# Substitutions in a nanobody against signal peptidase I

The target was signal peptidase I from Bacteroidia.

Target sequence: MSQLSPDNYRLILEELLLKKNPVKVSVRGMSMFPMLMKDDLVIVSPTNYQELKKGDIVVFEKNDTLVAHRLLDKQDGFLLTRGDGNRCADQALAYEKVKGKVSQVVKSRWKIAKYATRKPGRILAYTGTLTGPLFWASGIIAYKLVLLFRRLKTHNP

Starting nanobody, numbered sequentially rather than by an antibody scheme: QVQLVESGGGLVQTGGSLRLSCAASGRTISTYNVGWFRQAPGKEREFVSSISKNGDYIFYANSVKGRFTISRDNAKNTVYLQMNSLKAEDTAVYYCAADREILYEPNDPELYDYWGQGTQVTVSS

Structure prediction before any mutation:
Amino acid sequence: MSQLSPDNYRLILEELLLKKNPVKVSVRGMSMFPMLMKDDLVIVSPTNYQELKKGDIVVFEKNDTLVAHRLLDKQDGFLLTRGDGNRCADQALAYEKVKGKVSQVVKSRWKIAKYATRKPGRILAYTGTLTGPLFWASGIIAYKLVLLFRRLKTHNP
Amino acid sequence: QVQLVESGGGLVQTGGSLRLSCAASGRTISTYNVGWFRQAPGKEREFVSSISKNGDYIFYANSVKGRFTISRDNAKNTVYLQMNSLKAEDTAVYYCAADREILYEPNDPELYDYWGQGTQVTVSS
Repeated sequence: MSQLSPDNYRLILEELLLKKNPVKVSVRGMSMFPMLMKDDLVIVSPTNYQELKKGDIVVFEKNDTLVAHRLLDKQDGFLLTRGDGNRCADQALAYEKVKGKVSQVVKSRWKIAKYATRKPGRILAYTGTLTGPLFWASGIIAYKLVLLFRRLKTHNP
Repeated sequence: QVQLVESGGGLVQTGGSLRLSCAASGRTISTYNVGWFRQAPGKEREFVSSISKNGDYIFYANSVKGRFTISRDNAKNTVYLQMNSLKAEDTAVYYCAADREILYEPNDPELYDYWGQGTQVTVSS
């Protein structure tokens, strides 16, 4: 049992990022499929509103968890973001909810992850209306195929 | 880049004390986050304690809080784990680990890039 809880991690992360220190973080979830996958290790670095550019991967608080999504646009202190594998953009995000941006992928079992913060991945900020639904659908199809193959294998002893 | 060597392990009776050392070479330990982990036979590696670079943040596992103290001596390029009030369940191989970046979850061994070879601590009744 660890002294650290999810709430303790959040408070420490906020303090460390406010002191302008990069923080190593493990990716959870599939909202950035295919560019970032579960268990990828990334560096989240401090940022400010002026430095944020379309195509950056912004880290922010949503429902007491940290989310990393691609920046599509910014206007008047608000950001429009979307996960690369999500069908739809998020609701507008006030900049003060931003904790940092992904500056580097330091470990992944998938070679595509090295492009998440580079030009091939950044293009998804411009193509997301098309690519988001496609990646979301392809993820569902891949999942259903895995379930089908597992069913076939369990009925062939 | 950085090499870590643990020392100070040994055999001690319940209630006794030991001080483990994690000596660093190749790089200055003050620029690294350092964690202590332990692994008993047949069990998974478990977090013990960590100290952030610059010494600003210190964390302990609940099982050792109040009994163990982590500290850093930059002049000796060494991190210490003072273990007091030792119990039989503290018996394990103790490893120090380090990473250049501040860690969101310092209790996750997968986040540490550099590891020592370990030192055995045995607590007998």

Nothing here was measured; every structure and every effect on binding is a computed prediction.

## Pro106Met + Glu110Trp

Pro106Met + Glu110Trp was predicted to make the binder neither tighter nor looser than the starting design, which remained the baseline. In CDR3, Glu110 had only grazed target Leu41, whereas Trp110 lay against target Leu41, Lys107 and Arg109 and hydrogen-bonded to Asp39 and Lys107. Met106 made no lasting contact. Meanwhile target Lys24 lost its backbone hydrogen bond with binder Tyr104 and its salt bridge with binder Asp113, which may have cancelled the gains.

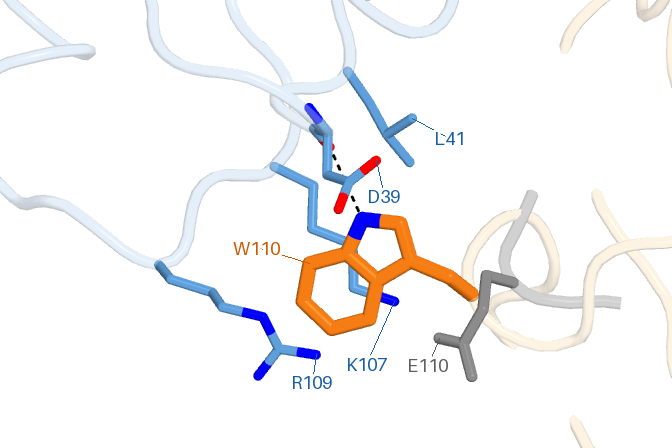
Glu110Trp beside target Asp39, Leu41, Lys107 and Arg109, with the old side chain gray, the new one orange and target residues blue. Each close-up shows one of several predicted models, with close polar atoms joined by dashes; a bond that most other predictions lack is treated as absent in the text.

## Phe59Leu + Leu103Gly

When Phe59Leu + Leu103Gly was introduced, predicted binding weakened sharply. Phe59 in CDR2 had rested on target Leu4 and Ile12, and Leu103 in CDR3 on target Lys24. The variant could not be placed reliably on the target. A smaller hydrophobic group at 59 or a floppier CDR3 could each have been responsible.

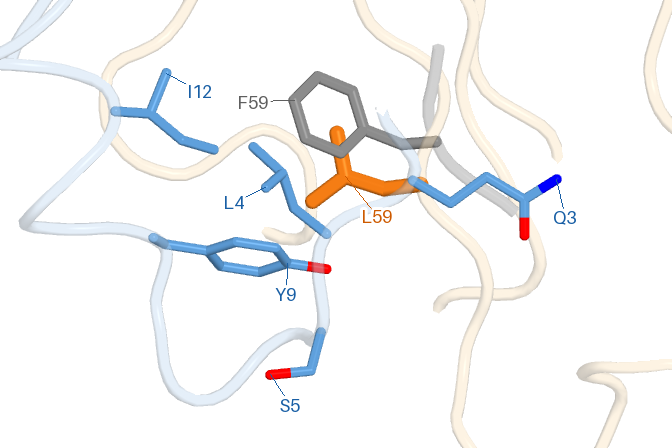
Phe59Leu with target Leu4, Tyr9 and Ile12.

## Phe59Lys + Glu105Arg

As a result of Phe59Lys + Glu105Arg, much of the predicted affinity was lost, and no dependable binding mode emerged. Lysine brought a charge to the nonpolar patch of target Leu4 and Ile12. Arginine replaced a glutamate that had touched target Tyr9 and paired with target Arg28, plausibly turning attraction into repulsion.

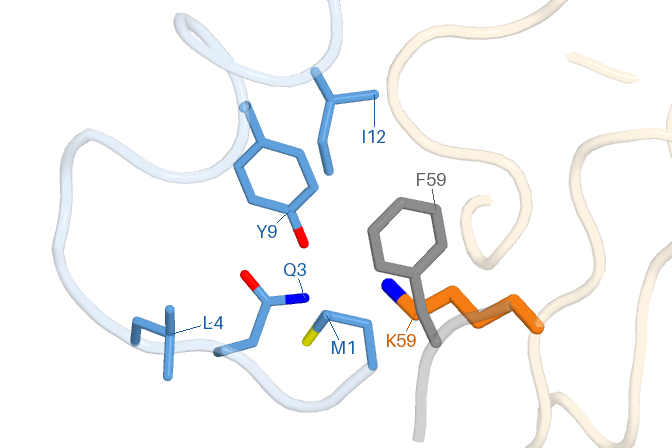
Phe59Lys near target Leu4, Tyr9 and Ile12.

## Lys53Tyr + Tyr104Asp

Lys53Tyr + Tyr104Asp made the modelled binder far looser, with no convincing position on the target. Lys53 in CDR2 had made no regular contact, but Tyr104 had sat among target Tyr9, Leu13, Val25 and Leu66. I suspected the short, charged aspartate, which would be costly to bury there, though it was not tested alone.

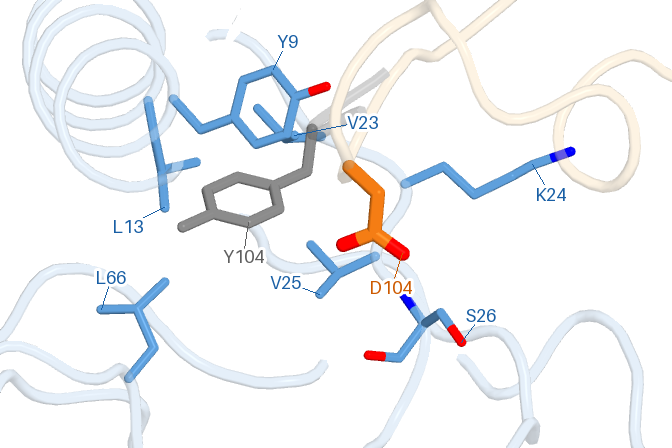
Tyr104Asp overlaid on the baseline pose, with target Tyr9, Leu13, Val25 and Leu66.

## Asp56Asn + Phe59Leu + Glu110Ile

With Asp56Asn + Phe59Leu + Glu110Ile in place, computed binding weakened greatly and the complex became uncertain. Binder Asp56 had no stable partner and Glu110 only brushed target Leu41. Losing the Phe59 ring from target Leu4 and Ile12 therefore seemed the likeliest cause, in keeping with both earlier variants at that position.

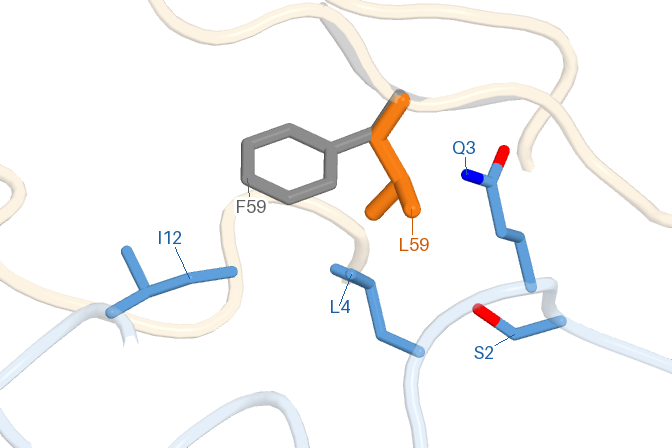
Phe59Leu superimposed on the baseline pose, with target Gln3, Leu4 and Ile12.

## Ile102Trp + Leu103His + Tyr104Glu

Predicted affinity fell steeply as a result of Ile102Trp + Leu103His + Tyr104Glu. This stretch of CDR3 had hydrogen-bonded to the backbone of target Lys24, with Ile102 against target Leu16 and Asn21 and Tyr104 in its hydrophobic patch. No trustworthy new contacts could be read, but extra bulk at 102 and an acid at 104 were both plausible liabilities.

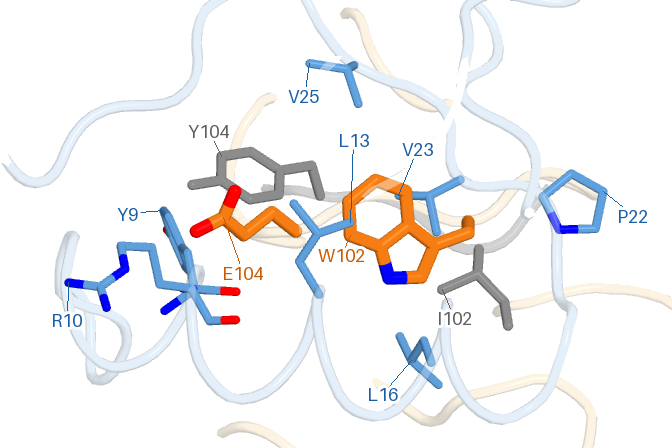
Ile102Trp + Tyr104Glu laid onto the baseline pose, with target Tyr9, Leu13, Leu16 and Val23.

## Ile58Tyr + Asp108Leu

Ile58Tyr + Asp108Leu was predicted to make a tighter binder, and became the baseline. Ile58 in CDR2 had scarcely reached target Gln3; Tyr58 packed against target Met1 and made a backbone hydrogen bond with target Leu4. In CDR3, Leu108 skimmed target Ser26 and Arg28, where aspartate had held nothing. A better grip on the target's N-terminal segment may have helped, even though binder Glu110 now approached the similarly charged target Asp39.

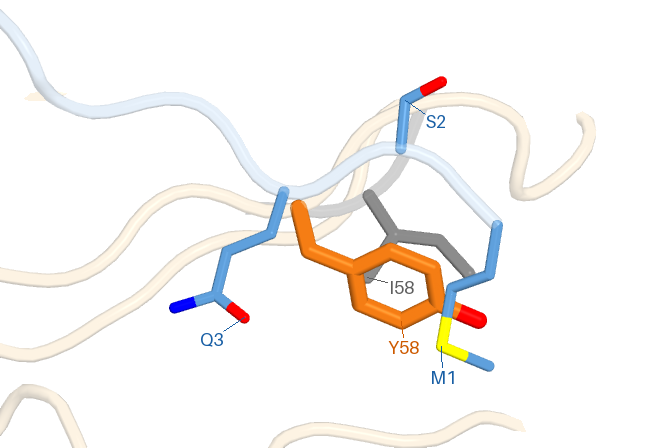
Ile58Tyr beside target Met1, Ser2 and Gln3.

## Tyr57Met + Ile102Leu

When Tyr57Met + Ile102Leu was introduced, predicted binding stayed about the same, and the baseline stood. Tyr57 in CDR2 had been lying on target Leu4, while methionine found target Leu17. Leu102 kept the contact with target Asn21 and the backbone bond to Lys24 but gave up Val23. Both positions seemed to tolerate another sizeable nonpolar side chain.

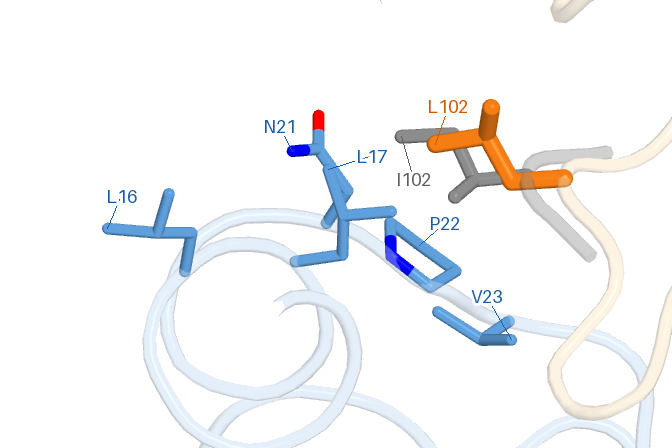
Ile102Leu with target Leu16, Asn21 and Val23.

## Tyr104Glu + Leu111Asp

Tyr104Glu + Leu111Asp cost a great deal of predicted affinity and left no credible complex. Tyr104 had covered target Leu13, Val25 and Leu66, and Leu111, later in CDR3, had covered target Lys24, Ser26 and Leu41. Carboxylates were probably poor replacements for this packing, even with a lysine nearby.

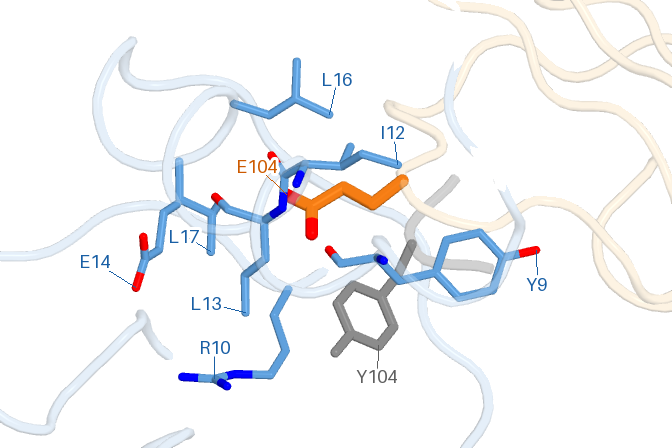
Tyr104Glu overlaid on the baseline pose, with target Tyr9, Ile12, Leu13 and Leu16.

## Tyr57Ser + Tyr58Phe

Tyr57Ser + Tyr58Phe gave a binder expected to be looser than the baseline. Ser57 lost the contact with target Leu4, and Phe58 kept neither the packing on target Met1 nor the backbone bond to Leu4. This edge of CDR2 apparently let go, whether through the smaller residue at 57 or the missing hydroxyl at 58.

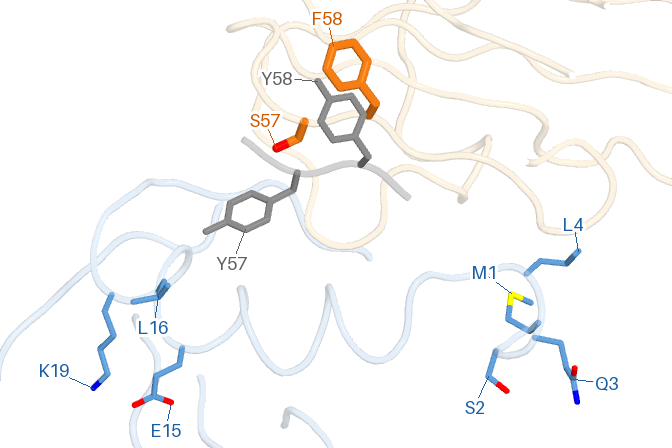
Tyr57Ser + Tyr58Phe with target Met1, Leu4, Glu15 and Leu16.

## Glu101Val + Leu103Pro

Once Glu101Val + Leu103Pro was introduced, predicted binding improved, and both substitutions were carried forward. Glu101 had lain against target Lys24 and Ile43; valine lay against Val23 and Lys24, offering a nonpolar surface to that strand. Pro103 touched target Lys24 less than leucine had, so any benefit from it more likely came from stiffening CDR3. The unfavorable approach of binder Glu110 to target Asp39 also disappeared.

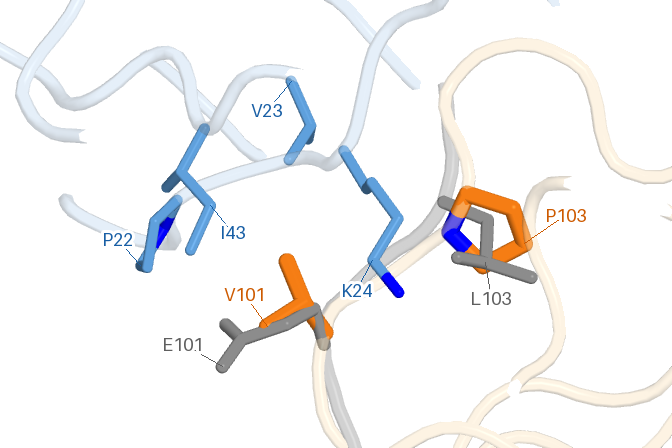
Glu101Val + Leu103Pro beside target Pro22, Val23, Lys24 and Ile43.

## Tyr58Thr + Val101Ile + Ile102Phe

As a result of Tyr58Thr + Val101Ile + Ile102Phe, predicted affinity was neither gained nor lost, and the variant was not kept. The binder shifted, with Ile101 adding target Ile43 and Phe102 trading target Asn21 for Ile12 while retaining Leu16. Thr58 lost the contact that tyrosine had by then made with target Gln3. Extra CDR3 packing may have balanced that loss.

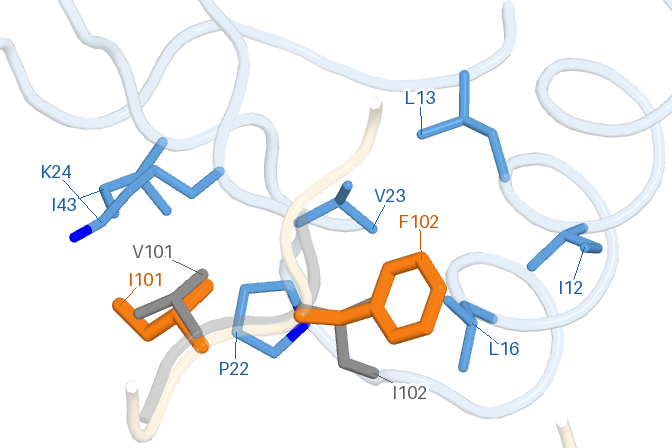
Val101Ile + Ile102Phe with target Ile12, Leu16, Val23 and Ile43.

## Tyr104Phe + Asn107Gly

Tyr104Phe + Asn107Gly left the modelled binder about as tight as the baseline, which stayed unchanged. Phe104 reproduced the tyrosine's contacts with target Leu13, Val23, Val25 and Leu66, along with its backbone bond to Lys24. Neither residue at binder position 107 engaged the target consistently. The hydroxyl at 104 thus appeared dispensable.

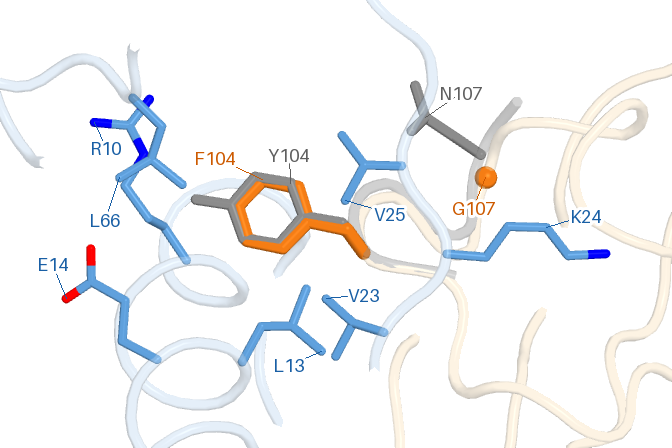
Tyr104Phe + Asn107Gly with target Leu13, Val23, Val25 and Leu66.

## Gly55Asn + Ile102Gly

With Gly55Asn + Ile102Gly introduced, predicted binding weakened. Gly102 preserved the backbone bond to target Lys24 but had no side chain to cover Leu16 and Asn21, while Asn55 in CDR2 lost only a glancing contact with target Met1. New contacts from binder Glu105 and Asn107 to target Tyr9 did not compensate. Backbone pairing at 102 probably needed side-chain packing to support it.

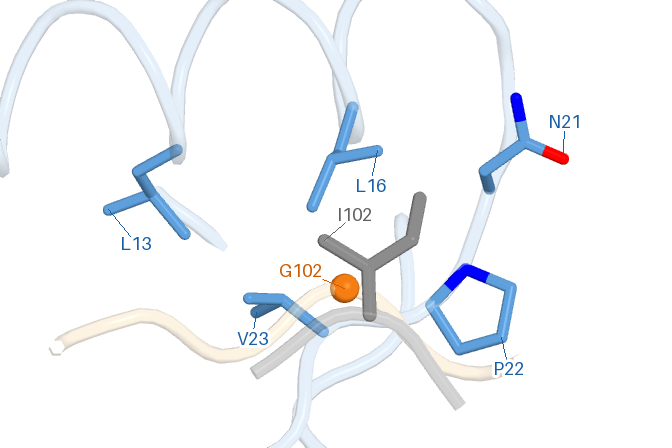
Ile102Gly near target Leu16, Asn21 and Val23.

## Asn54Ser + Tyr104Phe + Glu105Pro

Predicted affinity was gained through Asn54Ser + Tyr104Phe + Glu105Pro, which became the baseline. The binder repositioned, and the ring at 104 left target Val25 and Leu66 for Tyr9, Ile12 and Leu16 on the helix, keeping Leu13 and Val23. Pro105 gave up the glutamate's salt bridge with target Arg28 and settled against Leu4 and Tyr9. Binder position 54 had no persistent contact before or after. Since Tyr104Phe had changed little in an earlier pairing, proline may have driven the rearrangement, but no variant isolated it.

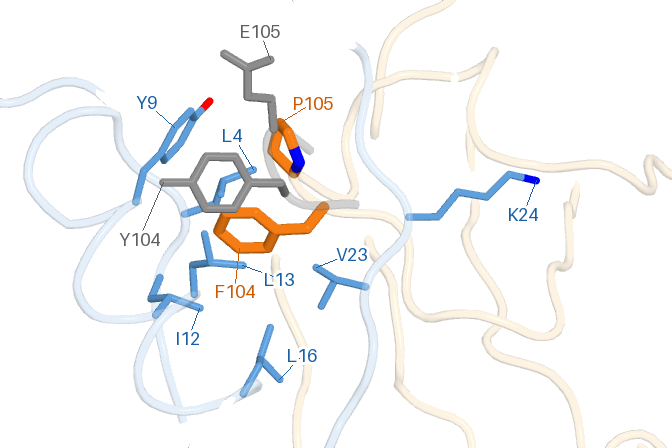
Tyr104Phe + Glu105Pro with target Leu4, Tyr9, Ile12, Leu13 and Leu16.

## Pro105Phe + Asn107Gly + Leu111Phe

Pro105Phe + Asn107Gly + Leu111Phe was predicted to make a much looser binder. Phe105 held target Tyr9 but lost Leu4, which Gly107 also no longer brushed. Phe111 kept the leucine's contacts and added target Ser26. Elsewhere, binder Ile102 came off target Val23, and binder Phe104 exchanged target Ile12 for Val25. Removing a proline while adding a glycine may have slackened the loop, although these modest contact changes hardly explained so large a drop.

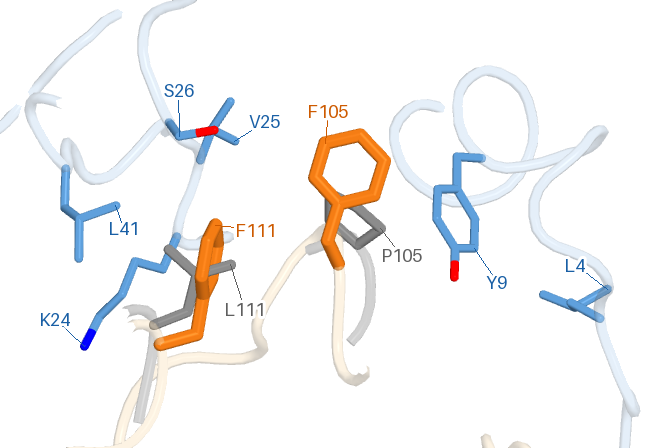
Pro105Phe + Leu111Phe with target Leu4, Tyr9, Lys24 and Leu41.

## Tyr57Arg + Ile102His

When Tyr57Arg + Ile102His was introduced, computed binding weakened. Arg57 kept the packing that tyrosine made in this baseline on target Glu15 and Leu16 and added a salt bridge to Glu15, but it also came near the positive target Lys19. His102 retained target Leu16 and the backbone bond to Lys24 while losing Asn21 and Val23. Repulsion and poorer packing plausibly outweighed the new ion pair.

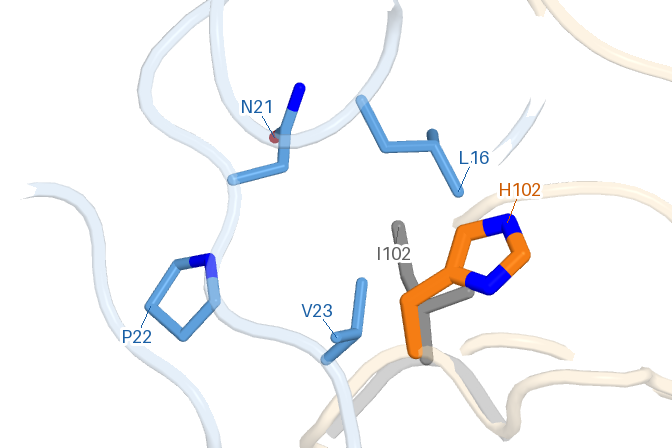
Ile102His beside target Leu16, Asn21 and Val23.

## Tyr58Phe + Asp99Pro + Phe104Trp

As a result of Tyr58Phe + Asp99Pro + Phe104Trp, predicted affinity dropped heavily. Phe58 still rested on target Met1, but Pro99 in CDR3 abolished the aspartate's packing and salt bridge with target Lys24. Trp104 gained a hydrogen bond to the backbone of target Tyr9 yet lost Leu16 and Val23. The missing charge, an oversized ring, or both could have accounted for the loss.

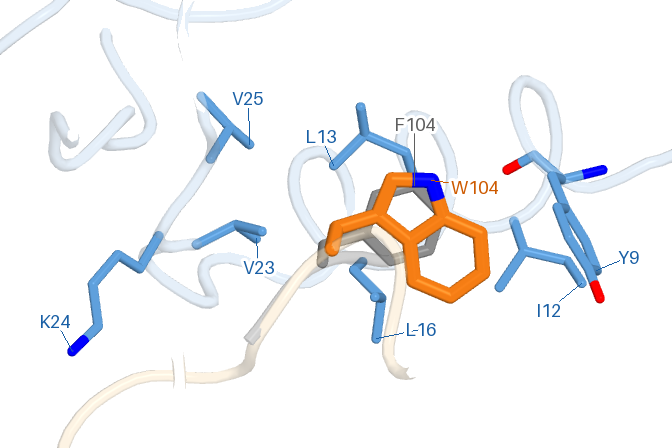
Phe104Trp with target Tyr9, Ile12, Leu13, Leu16 and Val23.

## The final design and what the predictions favored

The best design carried Asn54Ser + Ile58Tyr + Glu101Val + Leu103Pro + Tyr104Phe + Glu105Pro + Asp108Leu. It was predicted to bind far better than the starting nanobody, through a confidently modelled interface.

Final sequence: QVQLVESGGGLVQTGGSLRLSCAASGRTISTYNVGWFRQAPGKEREFVSSISKSGDYYFYANSVKGRFTISRDNAKNTVYLQMNSLKAEDTAVYYCAADRVIPFPPNLPELYDYWGQGTQVTVSS

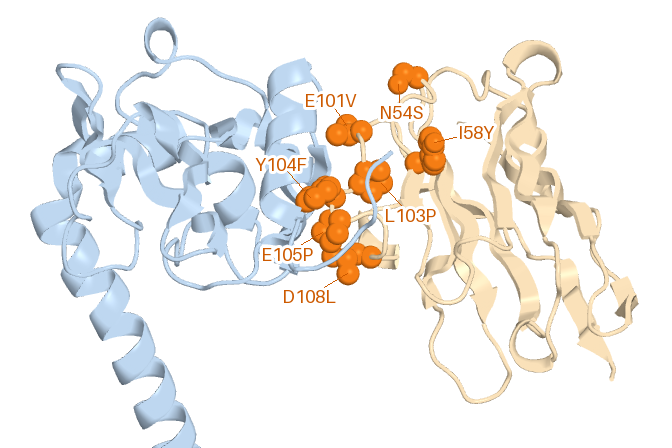
The whole final complex, with the target pale blue, the binder pale orange and side chains that differ from the start as orange spheres.

The predictions favored a largely nonpolar CDR3 that paired with the target strand at Lys24, through the backbone of binder residues 102 and 104, while covering the neighboring helix. Position 104 suited phenylalanine or tyrosine, 102 a hydrophobic residue such as isoleucine, leucine or phenylalanine, and 101 valine or isoleucine. Prolines at 103 and 105 each arrived in an improved variant, perhaps by holding the loop in shape. Binder Leu111 covered target Lys24, Val25 and Leu41, and the salt bridges that remained ran from binder Asp99 and Asp113 to target Lys24.

In CDR2, the favored arrangement put Phe59 on target Leu4 and Ile12, a large uncharged residue at 57 near target Leu16, and Tyr58 beside the target's N-terminus.

The changes to avoid, all judged alongside other substitutions, were acids at binder positions 104 or 111, tryptophan at 104, glycine, histidine or tryptophan at 102, serine or arginine at 57, and the removal of Phe59, Asp99 or Pro105. Overall, the predictions favored well-fitted hydrophobic side chains around the backbone pairing, and an added hydrogen bond or salt bridge did not rescue variants that lost that fit.